Recognition of an ABM domain-containing protein by a minibinder

A methionine lies at the heart of the binding site on this target, an ABM domain-containing protein from Lactobacillaceae. It belongs to a helical surface that mixes nonpolar and charged side chains and adjoins a set of strands. A 91-residue minibinder meets the site mainly through its first and second helices.

Target sequence: MTQSTQSLTVVVRLQTTTDHLTAATKVLADLIKPTRANPDCDEFRVLQDTNNQLQFTLIEQWHSIDAVKKHGASDYMQTFMAQKTLLFPVSNSEIVTEYQPQ

Starting binder sequence: SEREKELAIALIGLMFVMGAVEKIAEMLRSGKMTPEEASEALERAAKEFSEMMEEVREKYPDFEGVEDVLEWLEDLFGKKEEFVKELIEEQ

This is the structural model for those sequences.
């Protein structure tokens, strides 16, 4: 019971600019392999909006809050975060719960 | 509780931004970031940190010890920010 209450889903929305698009896609691509290699990461998807190539959505699923904490302390994530504020002027993240139908 | 989980994630988010500031310094010293890029990245990181701090203060003032933790994080961020600013000026 307690382990199921520790899992979480994160939705991150990022928007870059035309001038930064090439660099932005590079840094997002560099996240994929190291994040997915983490055994506590159940899902990590990088989605690009079909009608707005400057907008990206990350879908992340983690075993626990501790897994997210360790992810954030990693070199690859700190490297991404150092560049994120420059390359993605619009960003937000949300913790969500999967809808459970009756 | 769900609110405790939300608070924990918010505090982890503040630590993510703190780590970003440390990495800006490293990338500047290794030549992977220009002084102009580092200055802009730092300014945006500081804005994000401030907004997140304000959000935590608004949403979770009822949790014991939260303000003490936030003040500690704010002081630590300020010291790291000042260090990076000085490094930028020396480049």
């Amino acid at each position: 019971m307690t382990q199921s209450t520790q899992s979480l889903t994160v939705v991150v929305r990022l928007q870059t600019t035309t001038d930064h698009l090439t660099a932005a896609t590079k840094v997002l691509a560099d996240l994929i392999k190291p994040t997915r290699a983490n055994p506590d990461c159940d899902e990590f998807r990088v989605l690009q909006d079909t009608n707005n190539q400057l907008q990206f959505t990350l879908i992340e699923q983690w075993h626990s809050i501790d897994a997210v904490k360790k992810h954030g302390a990693s070199d690859y994530m700190q490297t991404f975060m150092a560049q994120k504020t420059l390359l993605f002027p619009v960003s937000n993240s949300e913790i969500v719960t999967e809808y459970q139908p009756q | 509780s769900e609110r405790e989980k939300e608070l924990a994630i918010a505090l982890i988010g503040l630590m993510f931004v703190m780590g970003a500031v440390e990495k800006i310094a490293e990338m500047l010293r290794s030549g992977k970031m220009t002084p102009e890029e580092a200055s802009e990245a730092l300014e945006r990181a500081a804005k994000e940190f401030s907004e997140m701090m304000e959000e935590v203060r608004e949403k979770y003032p009822d949790f014991e010890g939260v303000e003490d933790v936030l003040e500690w994080l704010e002081d630590l961020f300020g010291k790291k920010e000042e260090f990076v600013k000085e490094l930028i000026e020396e480049q």

All structures and binding outcomes described here come from computational prediction, not from measurement. Each round makes one replacement in the binder and compares the result with the template, the best design up to that point.

Round 1. Serine in place of Met33, in the loop between the binder's first two helices, is predicted to bind far worse. The methionine rests against target Ala82, but the serine variant cannot be placed reliably on the target, so its contacts are unknown. The long nonpolar side chain may support the binder's own fold as well as the interface. Met33 stays.

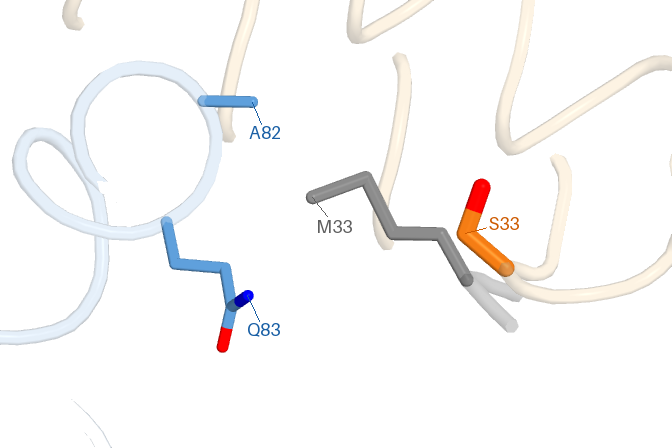
Serine in place of Met33 near target Ala82 and Gln83, with the old side chain gray, the new one orange and target residues blue. Throughout, dashed lines are the polar contacts of just the one model drawn; the text goes by what most predictions agree on, which may be fewer bonds.

Round 2. Methionine in place of Phe16, on the first helix, is predicted to strengthen binding. The ring touches target Val68, His71, Gly72, Met77 and Met81, whereas methionine keeps only Gly72 and Met81. A flexible chain perhaps settles against this helical surface more easily than a rigid ring, despite touching less of it. The variant becomes the template.

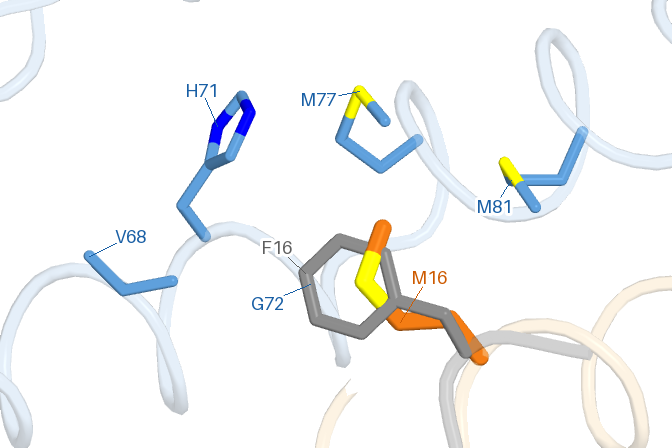
Methionine in place of Phe16, with target Val68, His71, Gly72, Met77 and Met81.

Round 3. Serine in place of Lys5, early in the first helix, leaves predicted binding about the same. Lysine lies against target Ile65, while serine only grazes Ile65 and Ile95, which suggests that this packing contributes little. The template keeps lysine.

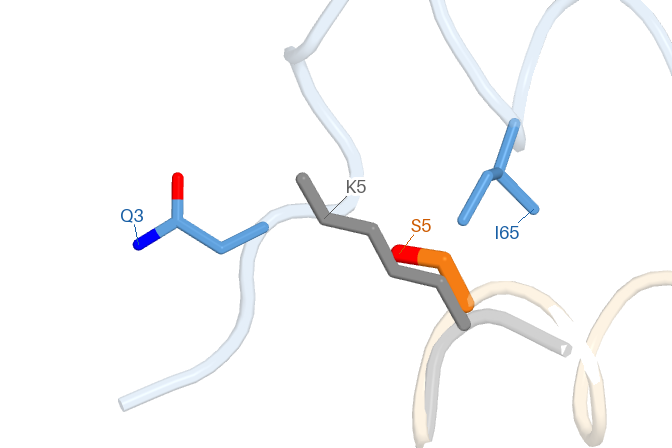
Serine in place of Lys5, with target Gln3 and Ile65.

Round 4. Methionine in place of Ala8, on the first helix, ranks level with the template. Both side chains meet target Ile65, and the longer one finds no further partner. Alanine is retained.

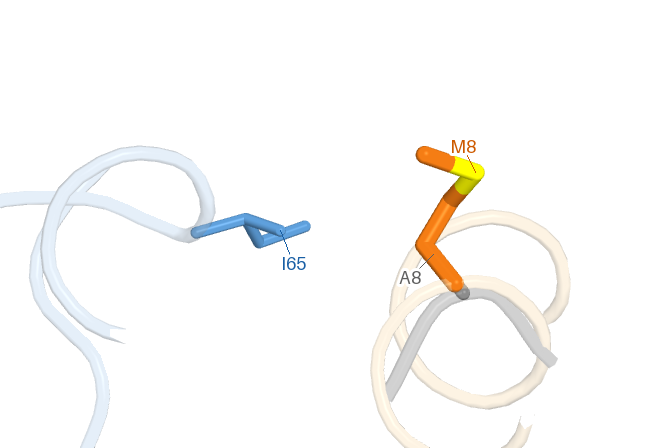
Methionine in place of Ala8, beside target Ile65.

Round 5. Tryptophan in place of Ile12, on the first helix, brings a large predicted loss. Isoleucine sits against target Lys69, whose hydrocarbon stem offers a nonpolar surface. Tryptophan keeps that contact and reaches target Ala73 too, but its bulky indole may prevent the helices from seating closely. The replacement is discarded.

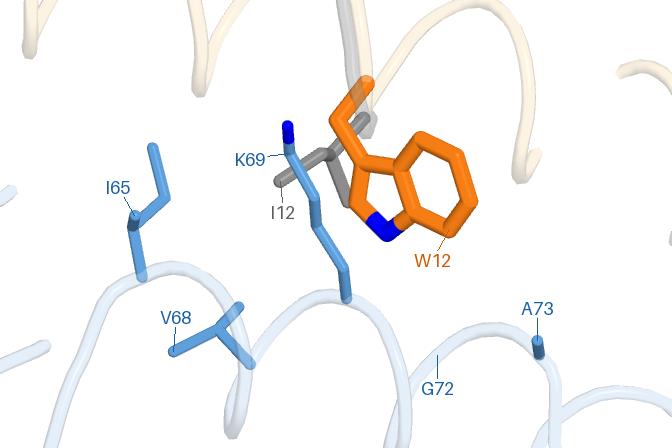
Tryptophan in place of Ile12, with target Ile65, Val68, Lys69, Gly72 and Ala73.

Round 6. Leucine in place of Ile9, on the first helix, makes no appreciable difference to the prediction. Either isomer occupies the hydrophobic patch formed by target Leu8, Ile65, Val68 and Ile95, so the position of the branch seems unimportant. The template is unchanged.

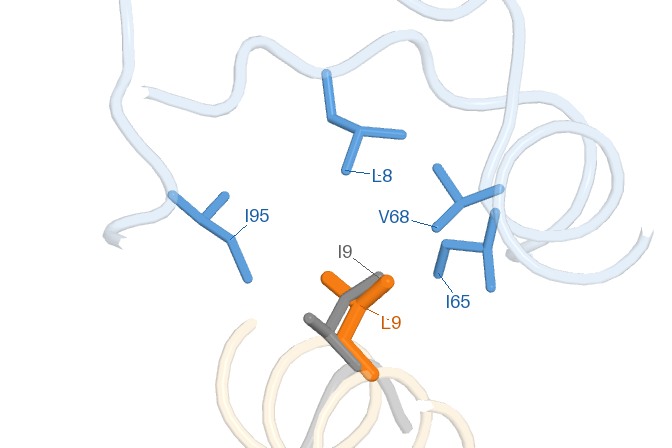
Leucine in place of Ile9, among target Leu8, Ile65, Val68 and Ile95.

Round 7. Phenylalanine in place of Ile9 is predicted to bind better. The ring retains target Ile65, Val68 and Ile95, gives up Leu8, and reaches Val10, Ser93 and Glu94 on the strands. Nearby, target Ile65 gains contact with binder Ile12 and loses it with binder Lys5. A broad nonpolar side chain plausibly fills the space between helix and strands more completely. Phe9 is carried forward.

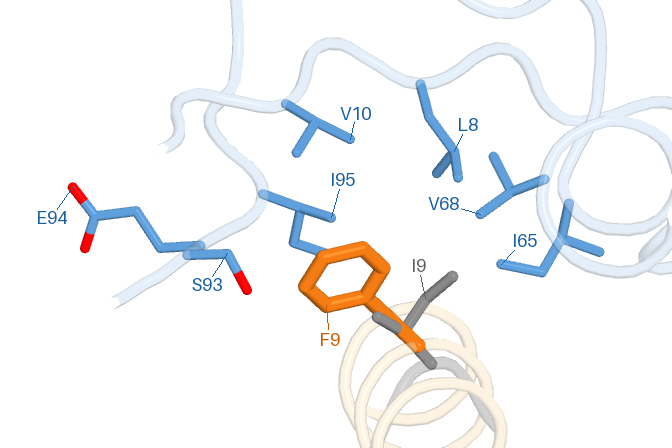
Phenylalanine in place of Ile9, with target Leu8, Val10, Ile65, Val68, Ser93, Glu94 and Ile95.

Round 8. Leucine in place of Ile24, late in the first helix, comes out even in the prediction. Both residues cover target Ala82. Binder Met33 loses its own contact with that alanine at no evident cost, so this contact alone is unlikely to explain round 1. Isoleucine stays.

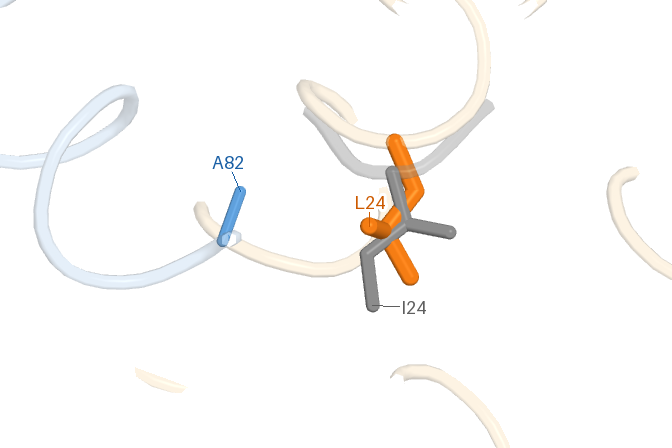
Leucine in place of Ile24, beside target Ala82.

Round 9. Glycine in place of Ala20, within the first helix, comes out ahead in the prediction. Alanine presses on target Met81, while glycine only brushes Gln78, Met81 and Ala82, and binder Lys23 loses touch with target Thr79. The contacts do not explain the gain, and glycine usually destabilizes a helix, though removing the methyl group might relieve crowding. Gly20 joins the template.

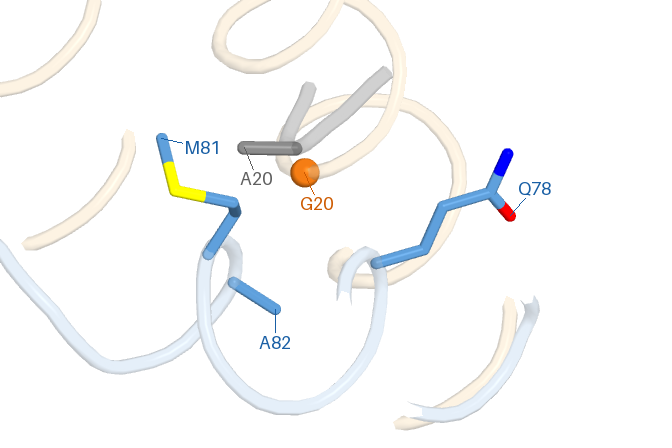
Glycine in place of Ala20, facing target Gln78, Met81 and Ala82.

Round 10. Alanine in place of Glu48, on the second helix, is predicted to bind about equally well. The salt bridge to target Lys84 disappears and alanine finds no lasting partner, while binder Lys23 regains target Thr79. Ion pairs exposed to water often yield little net energy, which may be the case here. Glutamate remains.

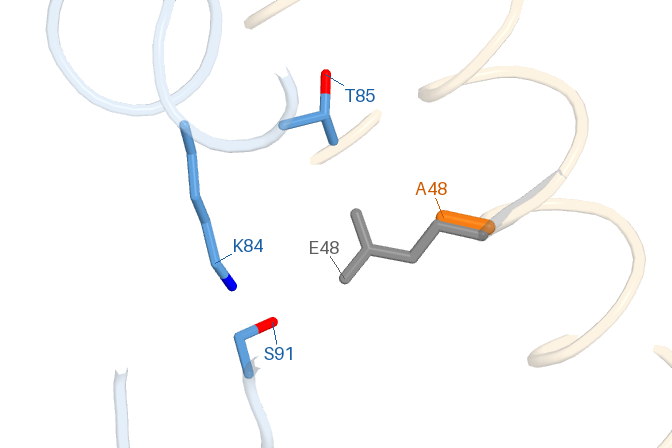
Alanine in place of Glu48, with target Lys84, Thr85 and Ser91.

Round 11. Arginine in place of Glu4, near the start of the first helix, gives neither a predicted gain nor a loss. Neither residue holds a persistent contact with the target, so the reversed charge appears to have little to act on. It is not adopted.

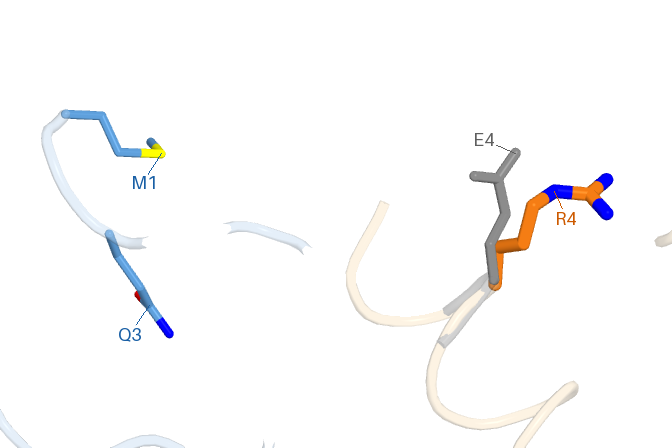
Arginine in place of Glu4, with target Met1 and Gln3.

Round 12. Asparagine in place of Gly19, on the first helix, ranks alongside the template. Asparagine lies against target Gln78, which glycine only skims, and binder Lys23 and Met33 pick up target Thr79 and Gln83, respectively. The added contact brings no predicted benefit, and glycine is kept.

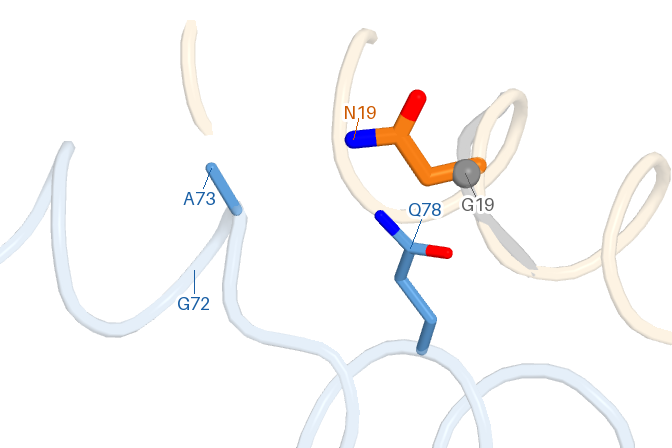
Asparagine in place of Gly19, with target Gly72, Ala73 and Gln78.

Round 13. Asparagine in place of Phe9 is predicted to weaken binding. Of the ring's partners on the target, only Ile95 remains, while Val10, Ile65, Val68, Ser93 and Glu94 are lost. A short polar amide probably leaves the hydrophobic patch poorly covered, in keeping with the overall order here: phenylalanine ranks above both the aliphatic residues and asparagine. Phe9 stays.

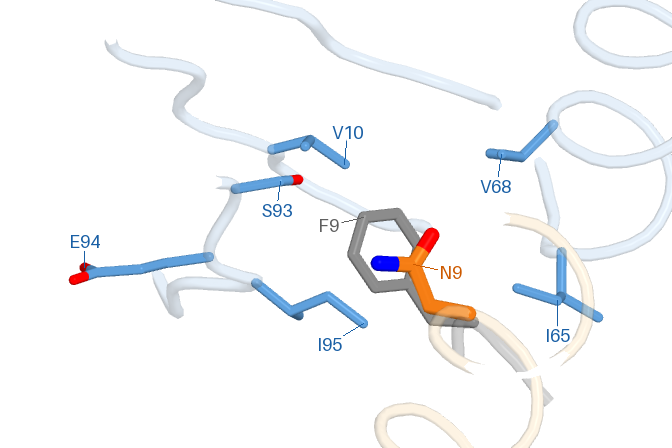
Asparagine in place of Phe9, with target Val10, Ile65, Val68, Ser93, Glu94 and Ile95.

Round 14. Leucine in place of Ile24, now in the template carrying Gly20, again leaves predicted binding essentially unchanged. This time leucine makes only glancing contact with target Ala82, where isoleucine sits firmly, so the exact fit seems to matter little. Isoleucine is retained.

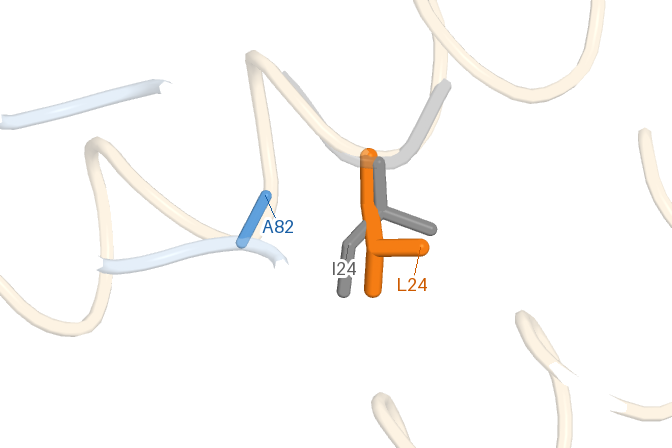
Leucine in place of Ile24, next to target Ala82.

Round 15. Leucine in place of Glu4 is neutral in the prediction. Like glutamate and arginine, leucine forms no stable contact with the target, suggesting that this position lies outside the working interface. The template stands.

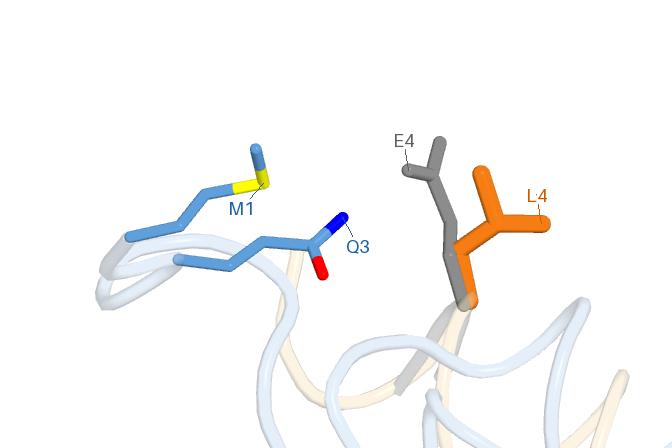
Leucine in place of Glu4, with target Met1 and Gln3.

Round 16. Arginine in place of Glu40, on the second helix, is predicted to bind much as the template does. Both residues lean on target Leu86, presumably through their methylene groups, which would explain the indifference to charge. Glutamate is kept.

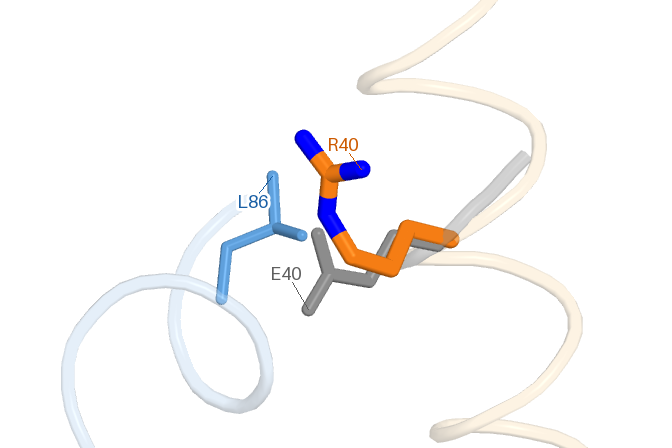
Arginine in place of Glu40, beside target Leu86.

Round 17. Isoleucine in place of Val17, on the first helix, ranks about the same. Valine scarcely reaches target Met81, and an extra carbon leaves the contact just as marginal. Valine stays.

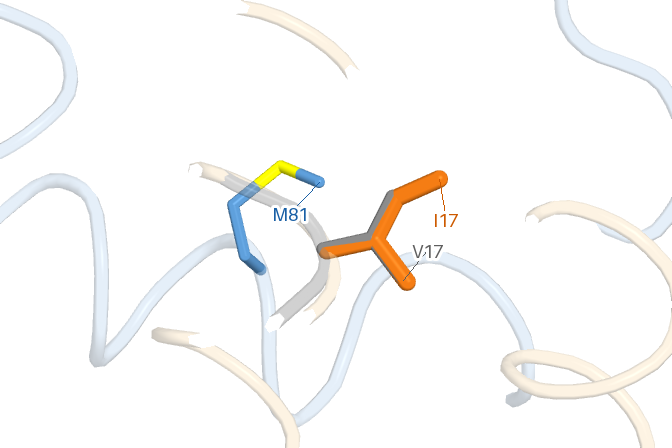
Isoleucine in place of Val17, near target Met81.

Round 18. Aspartate in place of Glu48 has no clear effect on predicted binding. The shorter acid loses the salt bridge to target Lys84 and only grazes Thr85, while binder Lys23 again picks up target Thr79. As with alanine, the bridge appears dispensable. The replacement is not carried forward.

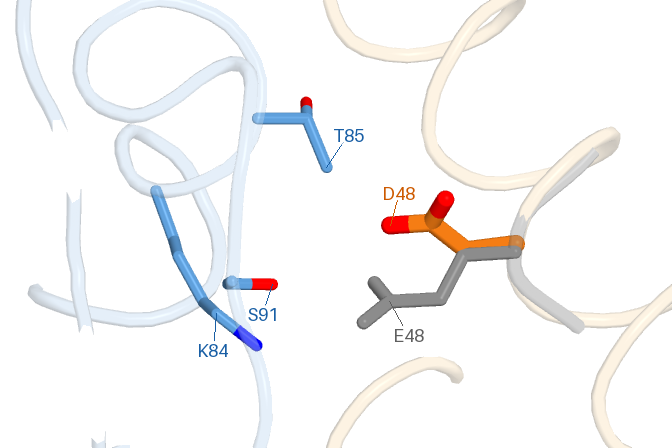
Aspartate in place of Glu48, with target Lys84, Thr85 and Ser91.

Round 19. Arginine in place of Lys23, on the first helix, comes out level in the prediction. It preserves the salt bridge to target Asp75 and the packing against Gln78 and Ala82, and adds hydrogen bonds to Gln78, Thr79 and the Asp75 backbone. Binder Met33 gains target Gln83, and binder Glu26 no longer lies near the like charge of Asp75. The contacts do not explain why all this yields no advantage. Lysine remains.

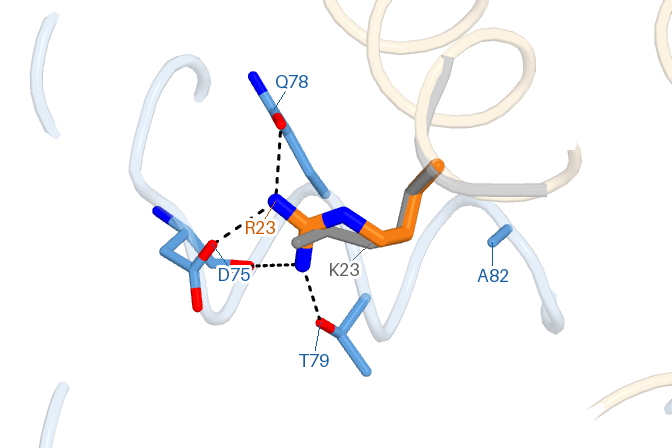
Arginine in place of Lys23, with target Asp75, Gln78, Thr79 and Ala82.

The best design is the template established in round 9, with phenylalanine in place of Ile9, methionine in place of Phe16 and glycine in place of Ala20. It is predicted to bind far better than the starting design, and its interface is modelled with confidence.

Final binder sequence: SEREKELAFALIGLMMVMGGVEKIAEMLRSGKMTPEEASEALERAAKEFSEMMEEVREKYPDFEGVEDVLEWLEDLFGKKEEFVKELIEEQ

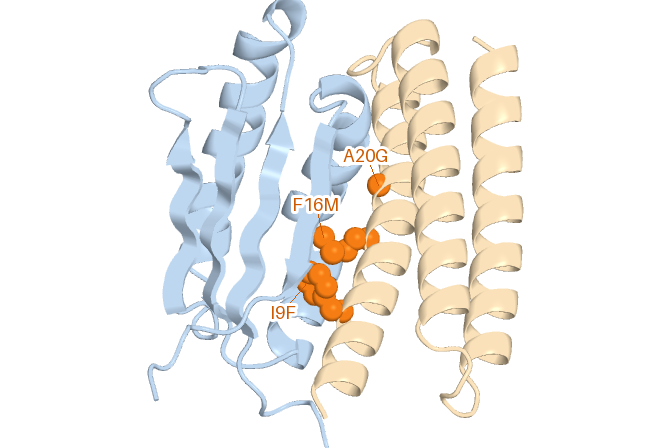
The final complex, with the target pale blue, the binder pale orange and side chains that differ from the start as orange spheres.

The predictions favor a first helix whose side chains are matched in size to the surface opposite. Binder position 9 does best with an aromatic ring spanning target Ile65, Val68 and the neighboring strands. Around target Met81 less bulk is preferred, with flexible methionine at binder position 16 and glycine at 20. Isoleucine suits position 12, against target Ile65 and Lys69. Farther along, either lysine or arginine at binder position 23 pairs with target Asp75, and either isoleucine or leucine serves at 24, by target Ala82. The second helix meets target Lys84, Thr85 and Leu86, yet tolerates the changes of charge tried at positions 40 and 48.

The predictions disfavor a small polar residue at binder position 9, a bulky indole at 12 and serine at loop position 33. Additional contacts are no guarantee of improvement: against this target, the predicted gains appear to come from the fit of the nonpolar core more than from extra polar bonds at its edge.